Mutations in a minibinder against UPF0102 protein IAD32_00390

The target is UPF0102 protein IAD32_00390 from Oscillospiraceae.

Target sequence: MDQKKETGIHGEQYVAEYLLQNGYIMKARNFHSRYGEIDLIAEKNGVLAFIEVKTRKKGAAVRPEEAVTRAKQQKLLKTAFVYLQQKNTALQPRFDVAEVWVSPSDGKPVEIRYIINAFGQEEKEYAAF

Starting binder sequence: MTEEEKAYKAKREFLMRFARELVNWGDYEVAYEIAKFLLKKSPRLMAPFYEKVKNIYEKWKNQ

A model of the two together, with the target as the first chain:
Amino acid sequence: MDQKKETGIHGEQYVAEYLLQNGYIMKARNFHSRYGEIDLIAEKNGVLAFIEVKTRKKGAAVRPEEAVTRAKQQKLLKTAFVYLQQKNTALQPRFDVAEVWVSPSDGKPVEIRYIINAFGQEEKEYAAF
Amino acid sequence: MTEEEKAYKAKREFLMRFARELVNWGDYEVAYEIAKFLLKKSPRLMAPFYEKVKNIYEKWKNQ
């Protein structure tokens, strides 16, 4: 198994455990659509969270910002819509980002930053139809 | 309005905003799929929104 794949498996599992410890109920992992994939889907307190997991090596040089790109946001939004079509839920959708740092030596998680409402809920002026 | 009704309204409004954003991005097919989904869930409430998205989609489709 290559190091990148093993590191990603550890990162996603760590976030799944974090969510459970914080009272979330896991709804899906690696939910796939023709548009893309959502890493984790979990619910808590009337909210349905769609979570993108970003795994980084601790101590590596870090660019000032690696926000979820607009193109990736579009894929995540379309995939979330596929999920919502399949489920009869009144839960309010929310898009979160979990940043996970792993040890460079063995790829094990050492730190997490969980960002609620990372995108998709900004108030925007809409173009006229 | 109950908390459940507020949550459902928020979900509908989220999907409406998303559909408009997709139209701005030129992704008319997914925007139309969202509009059809919303129409099925709330026919009377969503008919005006559905008709707008449908008309945009059909103009694009017929080019």

All structures and binding effects described here are computed, and would need experiments to confirm them.

Variant 1. After I34→F, the interface is predicted to be less stable than that of the reference, the best design so far and here the starting binder. I34, in binder helix 2, rests against target F81. The variant cannot be placed on the target with confidence, so poor accommodation of the larger ring is only a conjecture. I34 stays.

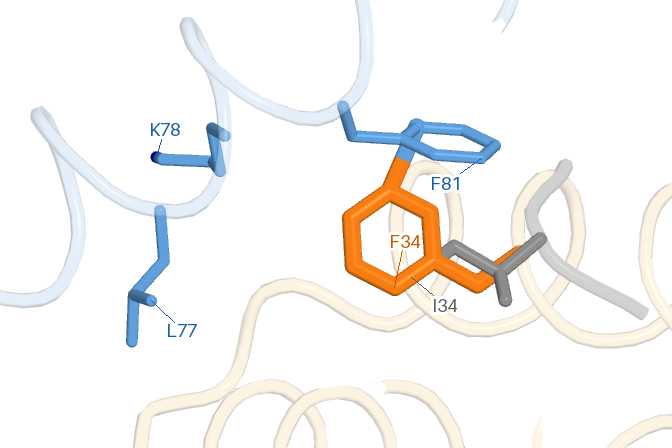
I34→F near target L77, K78 and F81, with the old side chain in gray, the new one in orange and target residues in blue. Each close-up shows one of several predicted models, with close polar atoms joined by dashes; the text counts only contacts that most of the models share.

Variant 2. Introducing I56→Y into the binder leaves its predicted affinity about the same. Isoleucine and tyrosine at this helix 3 position both lie against target F129. Either seems to offer an adequate nonpolar surface, with no evident benefit from an aromatic ring. The reference keeps I56.

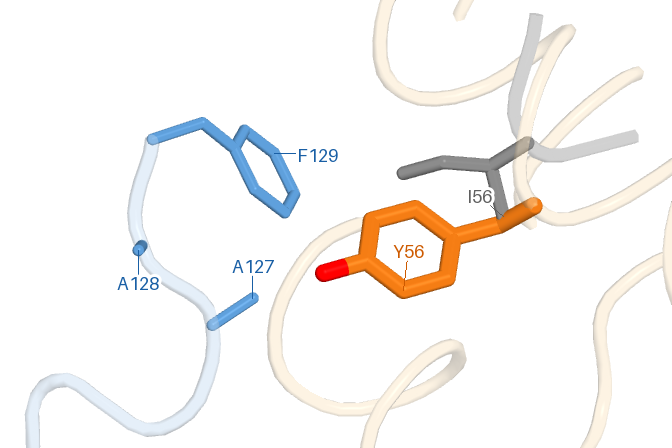
I56→Y beside target A127, A128 and F129.

Variant 3. With A10→P, predicted binding goes up. Alanine in binder helix 1 only grazes target Q92, whereas proline settles against it. Proline is usually costly within a helix, but here the closer fit of its compact ring may outweigh that cost. This variant becomes the reference.

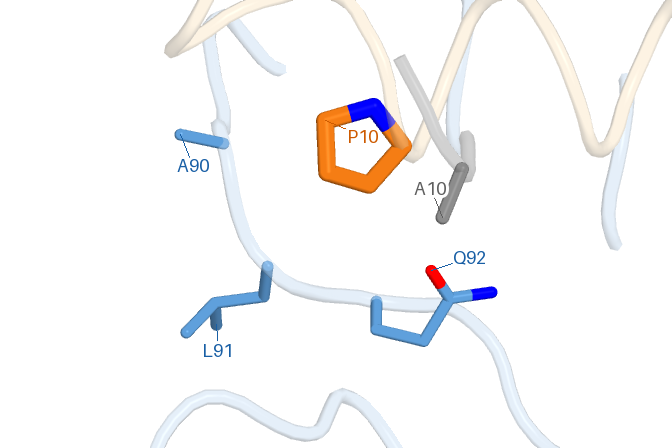
A10→P beside target A90, L91 and Q92.

Variant 4. The binder with D27→Q is predicted to be weaker than the reference. D27, in the loop after binder helix 1, forms a salt bridge with target K78. Glutamine hydrogen-bonds to K78 and touches both it and target Q74, while binder F14 loses contact with target L77. A neutral amide appears to be a poor substitute for a negative charge beside this lysine, and D27 is retained.

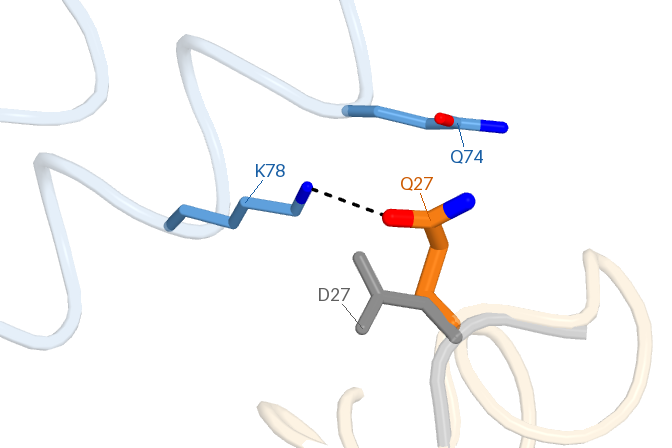
D27→Q with target Q74 and K78.

Variant 5. The modelled effect of F18→P on target engagement is a large reduction. F18, in binder helix 1, covers target L77 and K78, but proline reaches only L77. The binder shifts, bringing its L22 against target K78, while its K11 and R20 lose their hydrogen bonds to the target backbone. Proline offers less surface and has no backbone NH, so lost packing and a distorted helix may both contribute. F18 stays.

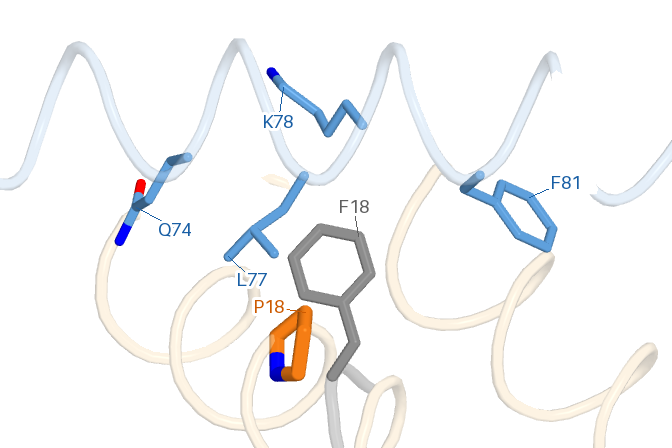
F18→P with target Q74, L77, K78 and F81.

Variant 6. The interface after P10→F is predicted to be less stable. Both residues lean on target Q92, but nearby contacts change. Binder K11 leaves target L84 and K87 for a hydrogen bond to the T89 backbone, while binder A7 and W25 gain contacts with target A90 and R70, respectively. The position seems to suit proline's compact shape rather than simply rewarding size, and P10 is kept.

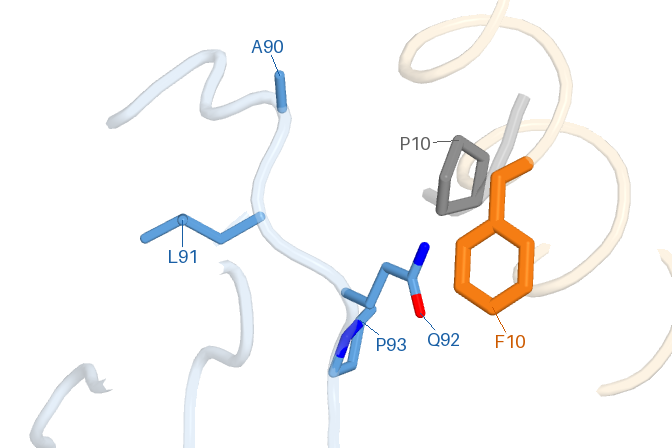
P10→F beside target A90, L91, Q92 and P93.

Variant 7. Introducing E33→N lowers the binder's predicted affinity. Both side chains at this helix 2 position merely brush target F81, so the local contacts do not explain the result. Elsewhere, binder R20 loses its hydrogen bond to the backbone of target F129. That loss or the removal of a negative charge could matter. The reference keeps E33.

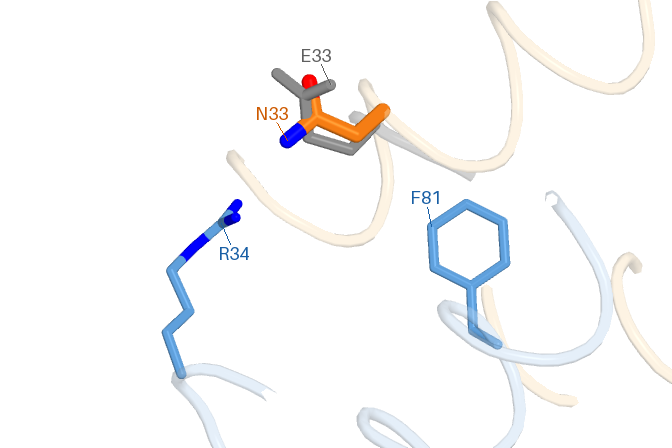
E33→N near target R34 and F81.

Variant 8. With V30→Y, predicted binding falls sharply. V30, in binder helix 2, sits against target Y35 and K78. Tyrosine keeps these partners and adds target F81, but the hydrogen bond from binder R20 to target F129 disappears. A large ring in a space suited to valine may disturb the fit more than its added contact helps. V30 remains.

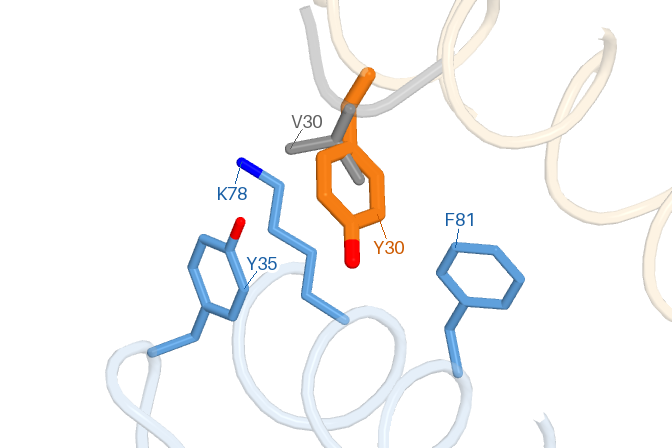
V30→Y among target Y35, K78 and F81.

Variant 9. The binder carrying F14→L is expected to bind more weakly than the reference. From helix 1, F14 spans target L77, L84, P93 and F95, of which leucine retains only P93. Binder F18 trades target K78 for F95, binder L22 and W25 gain contacts, and binder R20 loses its hydrogen bond. These adjustments apparently cannot replace the broad ring's coverage of a hydrophobic patch, so F14 is kept.

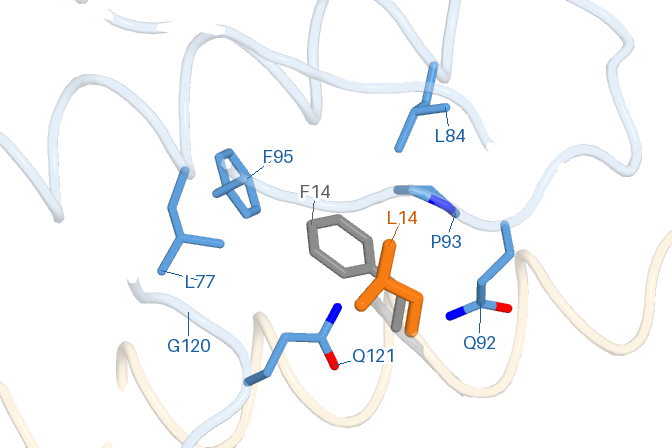
F14→L with target residues including L77, L84, P93 and F95.

Variant 10. F37→T greatly reduces computed target engagement. F37, in binder helix 2, lies across target F81 and Q85. Threonine makes a hydrogen bond to Q85 but gives up the packing. Because polar groups can already bond to water, the new bond probably repays little of the lost nonpolar burial. F37 stays.

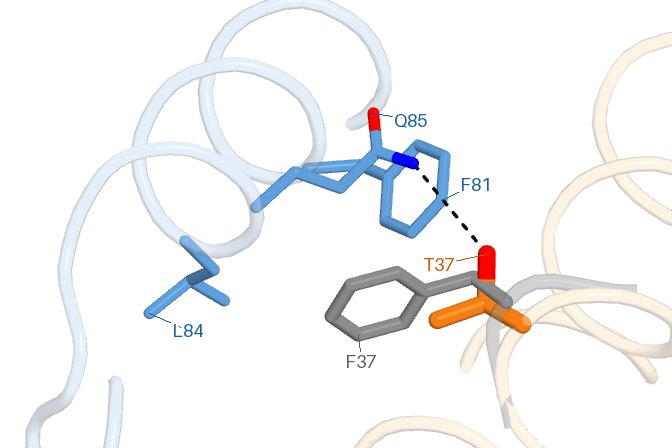
F37→T with target F81, L84 and Q85.

Variant 11. After R20→Q, the modelled interface is less stable. Arginine in binder helix 1 both touches target F129 and hydrogen-bonds to its backbone. Glutamine preserves the contact without the bond, and binder W25 gains a contact with target R70. Arginine's reach and positive charge may suit this end of the target chain better, and R20 is retained.

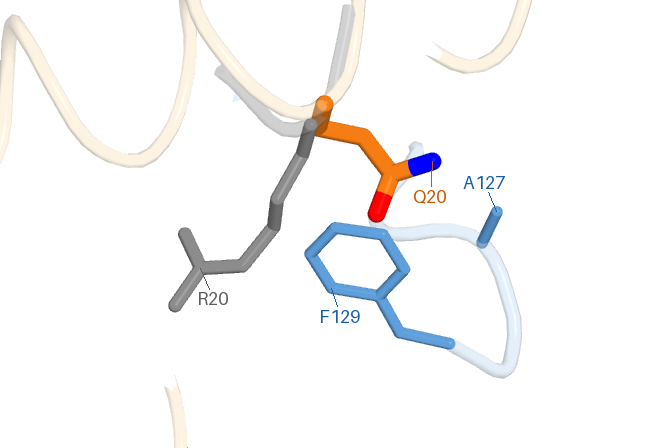
R20→Q beside target A127 and F129.

Variant 12. Introducing D27→R greatly lowers predicted affinity. The binder loop loses its salt bridge to target K78. Arginine instead meets target R70, Q73 and L77, bonding to Q73 but bringing its positive charge close to that of R70. The binder moves, with its F14 leaving target L77 and F95 and gaining A90. Since neutralizing position 27 hurts and reversing its charge hurts more, the site appears to favor an acid. D27 stays.

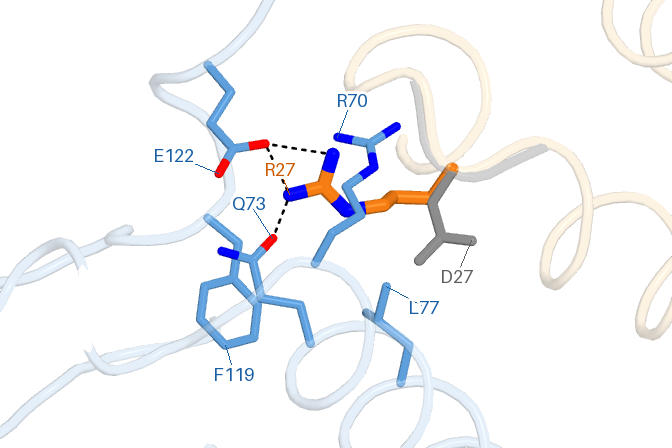
D27→R near target R70, Q73 and L77, with the old binder superimposed on the new pose.

Variant 13. With E33→V, predicted binding goes down. Valine fits against target F81 and Q85, where glutamate only skims F81, so the added contact does not account for the decline. Polar and nonpolar replacements both fare worse, which suggests that glutamate's charge is useful. E33 remains in the reference.

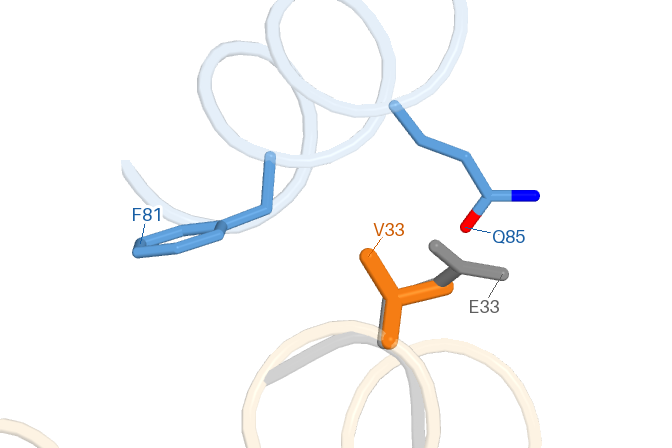
E33→V near target F81 and Q85, with the old binder superimposed on the new pose.

Variant 14. The binder with I34→E is predicted to be far weaker than the reference. Isoleucine supplies a nonpolar partner for target F81, and the variant yields no reliable arrangement of the complex. Burying a carboxylate there would probably be costly. Together with the phenylalanine result, this suggests that both shape and hydrophobicity matter, and I34 is kept.

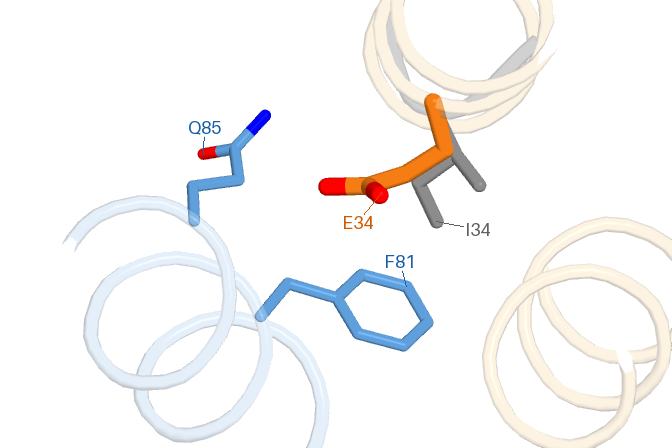
I34→E near target F81 and Q85.

Variant 15. The predicted effect of L15→H is a steep drop in target engagement. L15 contacts target F81 from binder helix 1. With histidine, the binder's placement is too uncertain to assign new contacts. A polar, rigid imidazole is plausibly a poor replacement for leucine against this nonpolar surface. L15 stays.

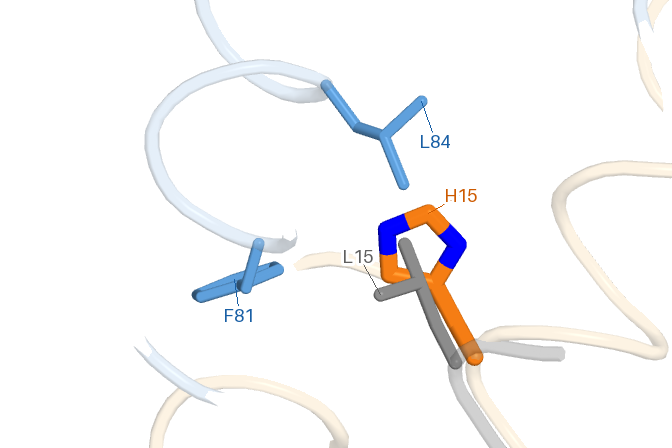
L15→H near target F81 and L84.

Variant 16. The interface after F37→L is predicted to be much less stable. Leucine still touches target F81 but no longer Q85. Binder W25 and E33 gain contacts with target R70 and F81, respectively, while binder F14 loses target L77. As threonine also fares badly, position 37 seems to need the breadth of a ring as well as nonpolar character. The reference keeps F37.

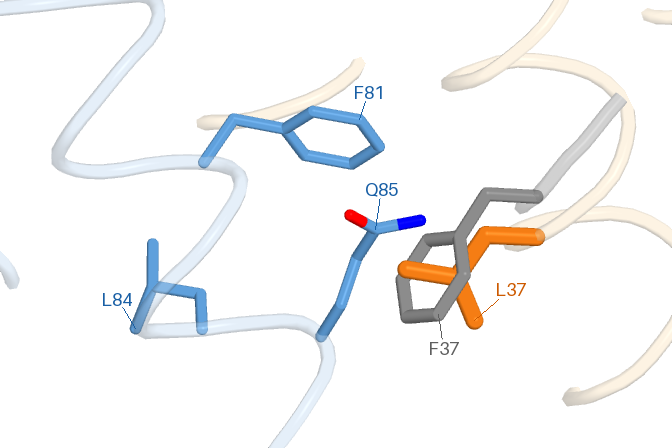
F37→L with target F81, L84 and Q85.

Variant 17. Introducing W25→E raises the binder's predicted affinity. Tryptophan, near the end of helix 1, rests on target Q74 and L77. Glutamate instead forms a salt bridge with target R70 and a hydrogen bond with Q74. Binder E21 also pairs with R70, and binder Y8 gains a hydrogen bond to target N88. This polar, positively charged part of the target seems better served by complementary charge than by aromatic bulk. E25 joins P10 in the new reference.

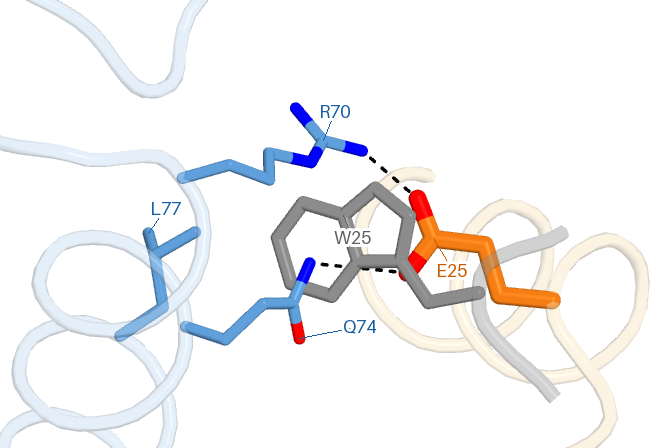
W25→E with target R70, Q74 and L77.

Variant 18. With K11→V, predicted binding rises sharply. Lysine in binder helix 1 touches target L84 and hydrogen-bonds to the backbones of L84 and K87. Valine gives up those bonds and nestles among target L84, A90 and P93, while binder K41 replaces Y8 as the hydrogen-bond partner of target N88. A compact hydrophobic group probably fills this niche without the cost of desolvating and immobilizing a lysine. V11 is carried forward.

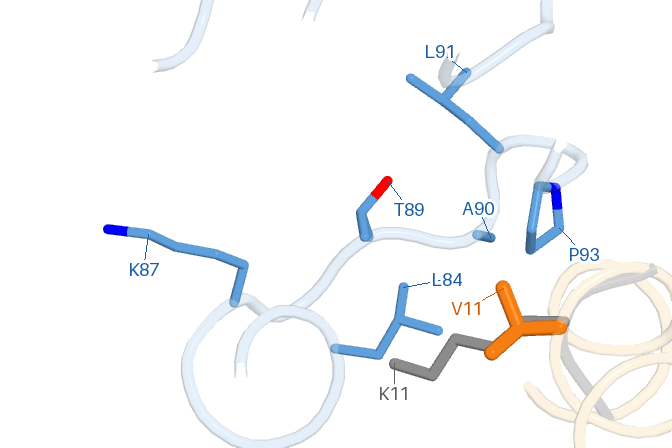
K11→V with target residues including L84, K87, A90 and P93.

The best design overall is variant 18, which carries A10→P + K11→V + W25→E. It is predicted to bind far better than the starting binder, and its interface is modelled with confidence.

Final binder sequence: MTEEEKAYKPVREFLMRFARELVNEGDYEVAYEIAKFLLKKSPRLMAPFYEKVKNIYEKWKNQ

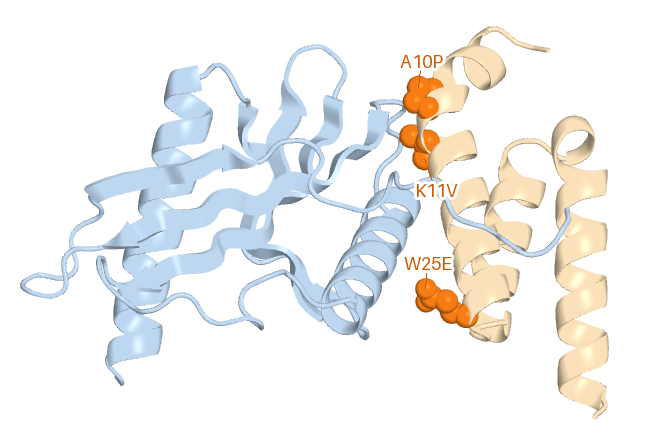
The whole final complex, with the target in pale blue, the binder in pale orange and the side chains that differ from the start as orange spheres.

The predictions favor a binder with a closely fitted hydrophobic center. Binder F14 covers target L77, L84, P93 and F95, binder F18 meets target L77 and K78, and binder F37 meets target F81 and Q85. Phenylalanine is preferred to every replacement tried at these positions. The binder's aliphatic L15 and I34 also lie against target F81. Compact side chains suit the neighboring sites: binder P10 against target Q92, V11 among target L84, A90 and P93, and V30 against target Y35 and K78.

Around this center, the predictions favor acids facing the target's basic residues. In the final model, binder E21 and E25 pair with target R70, and binder D27 with target K78. Binder E33 pairs with target R34, which may explain why its neutral replacements fare worse. Target F129 is held by binder R20, V23, F49, K52, V53 and I56. There, arginine is preferred to glutamine at position 20, while position 56 tolerates tyrosine.

The changes to avoid in the binder, according to these predictions, are bulky aromatic rings at positions 10, 30 and 34, smaller side chains at 14 and 37, proline at 18, polar or charged substitutes at 15 and 34, and loss of the negative charge at 27 or 33, above all its reversal at 27.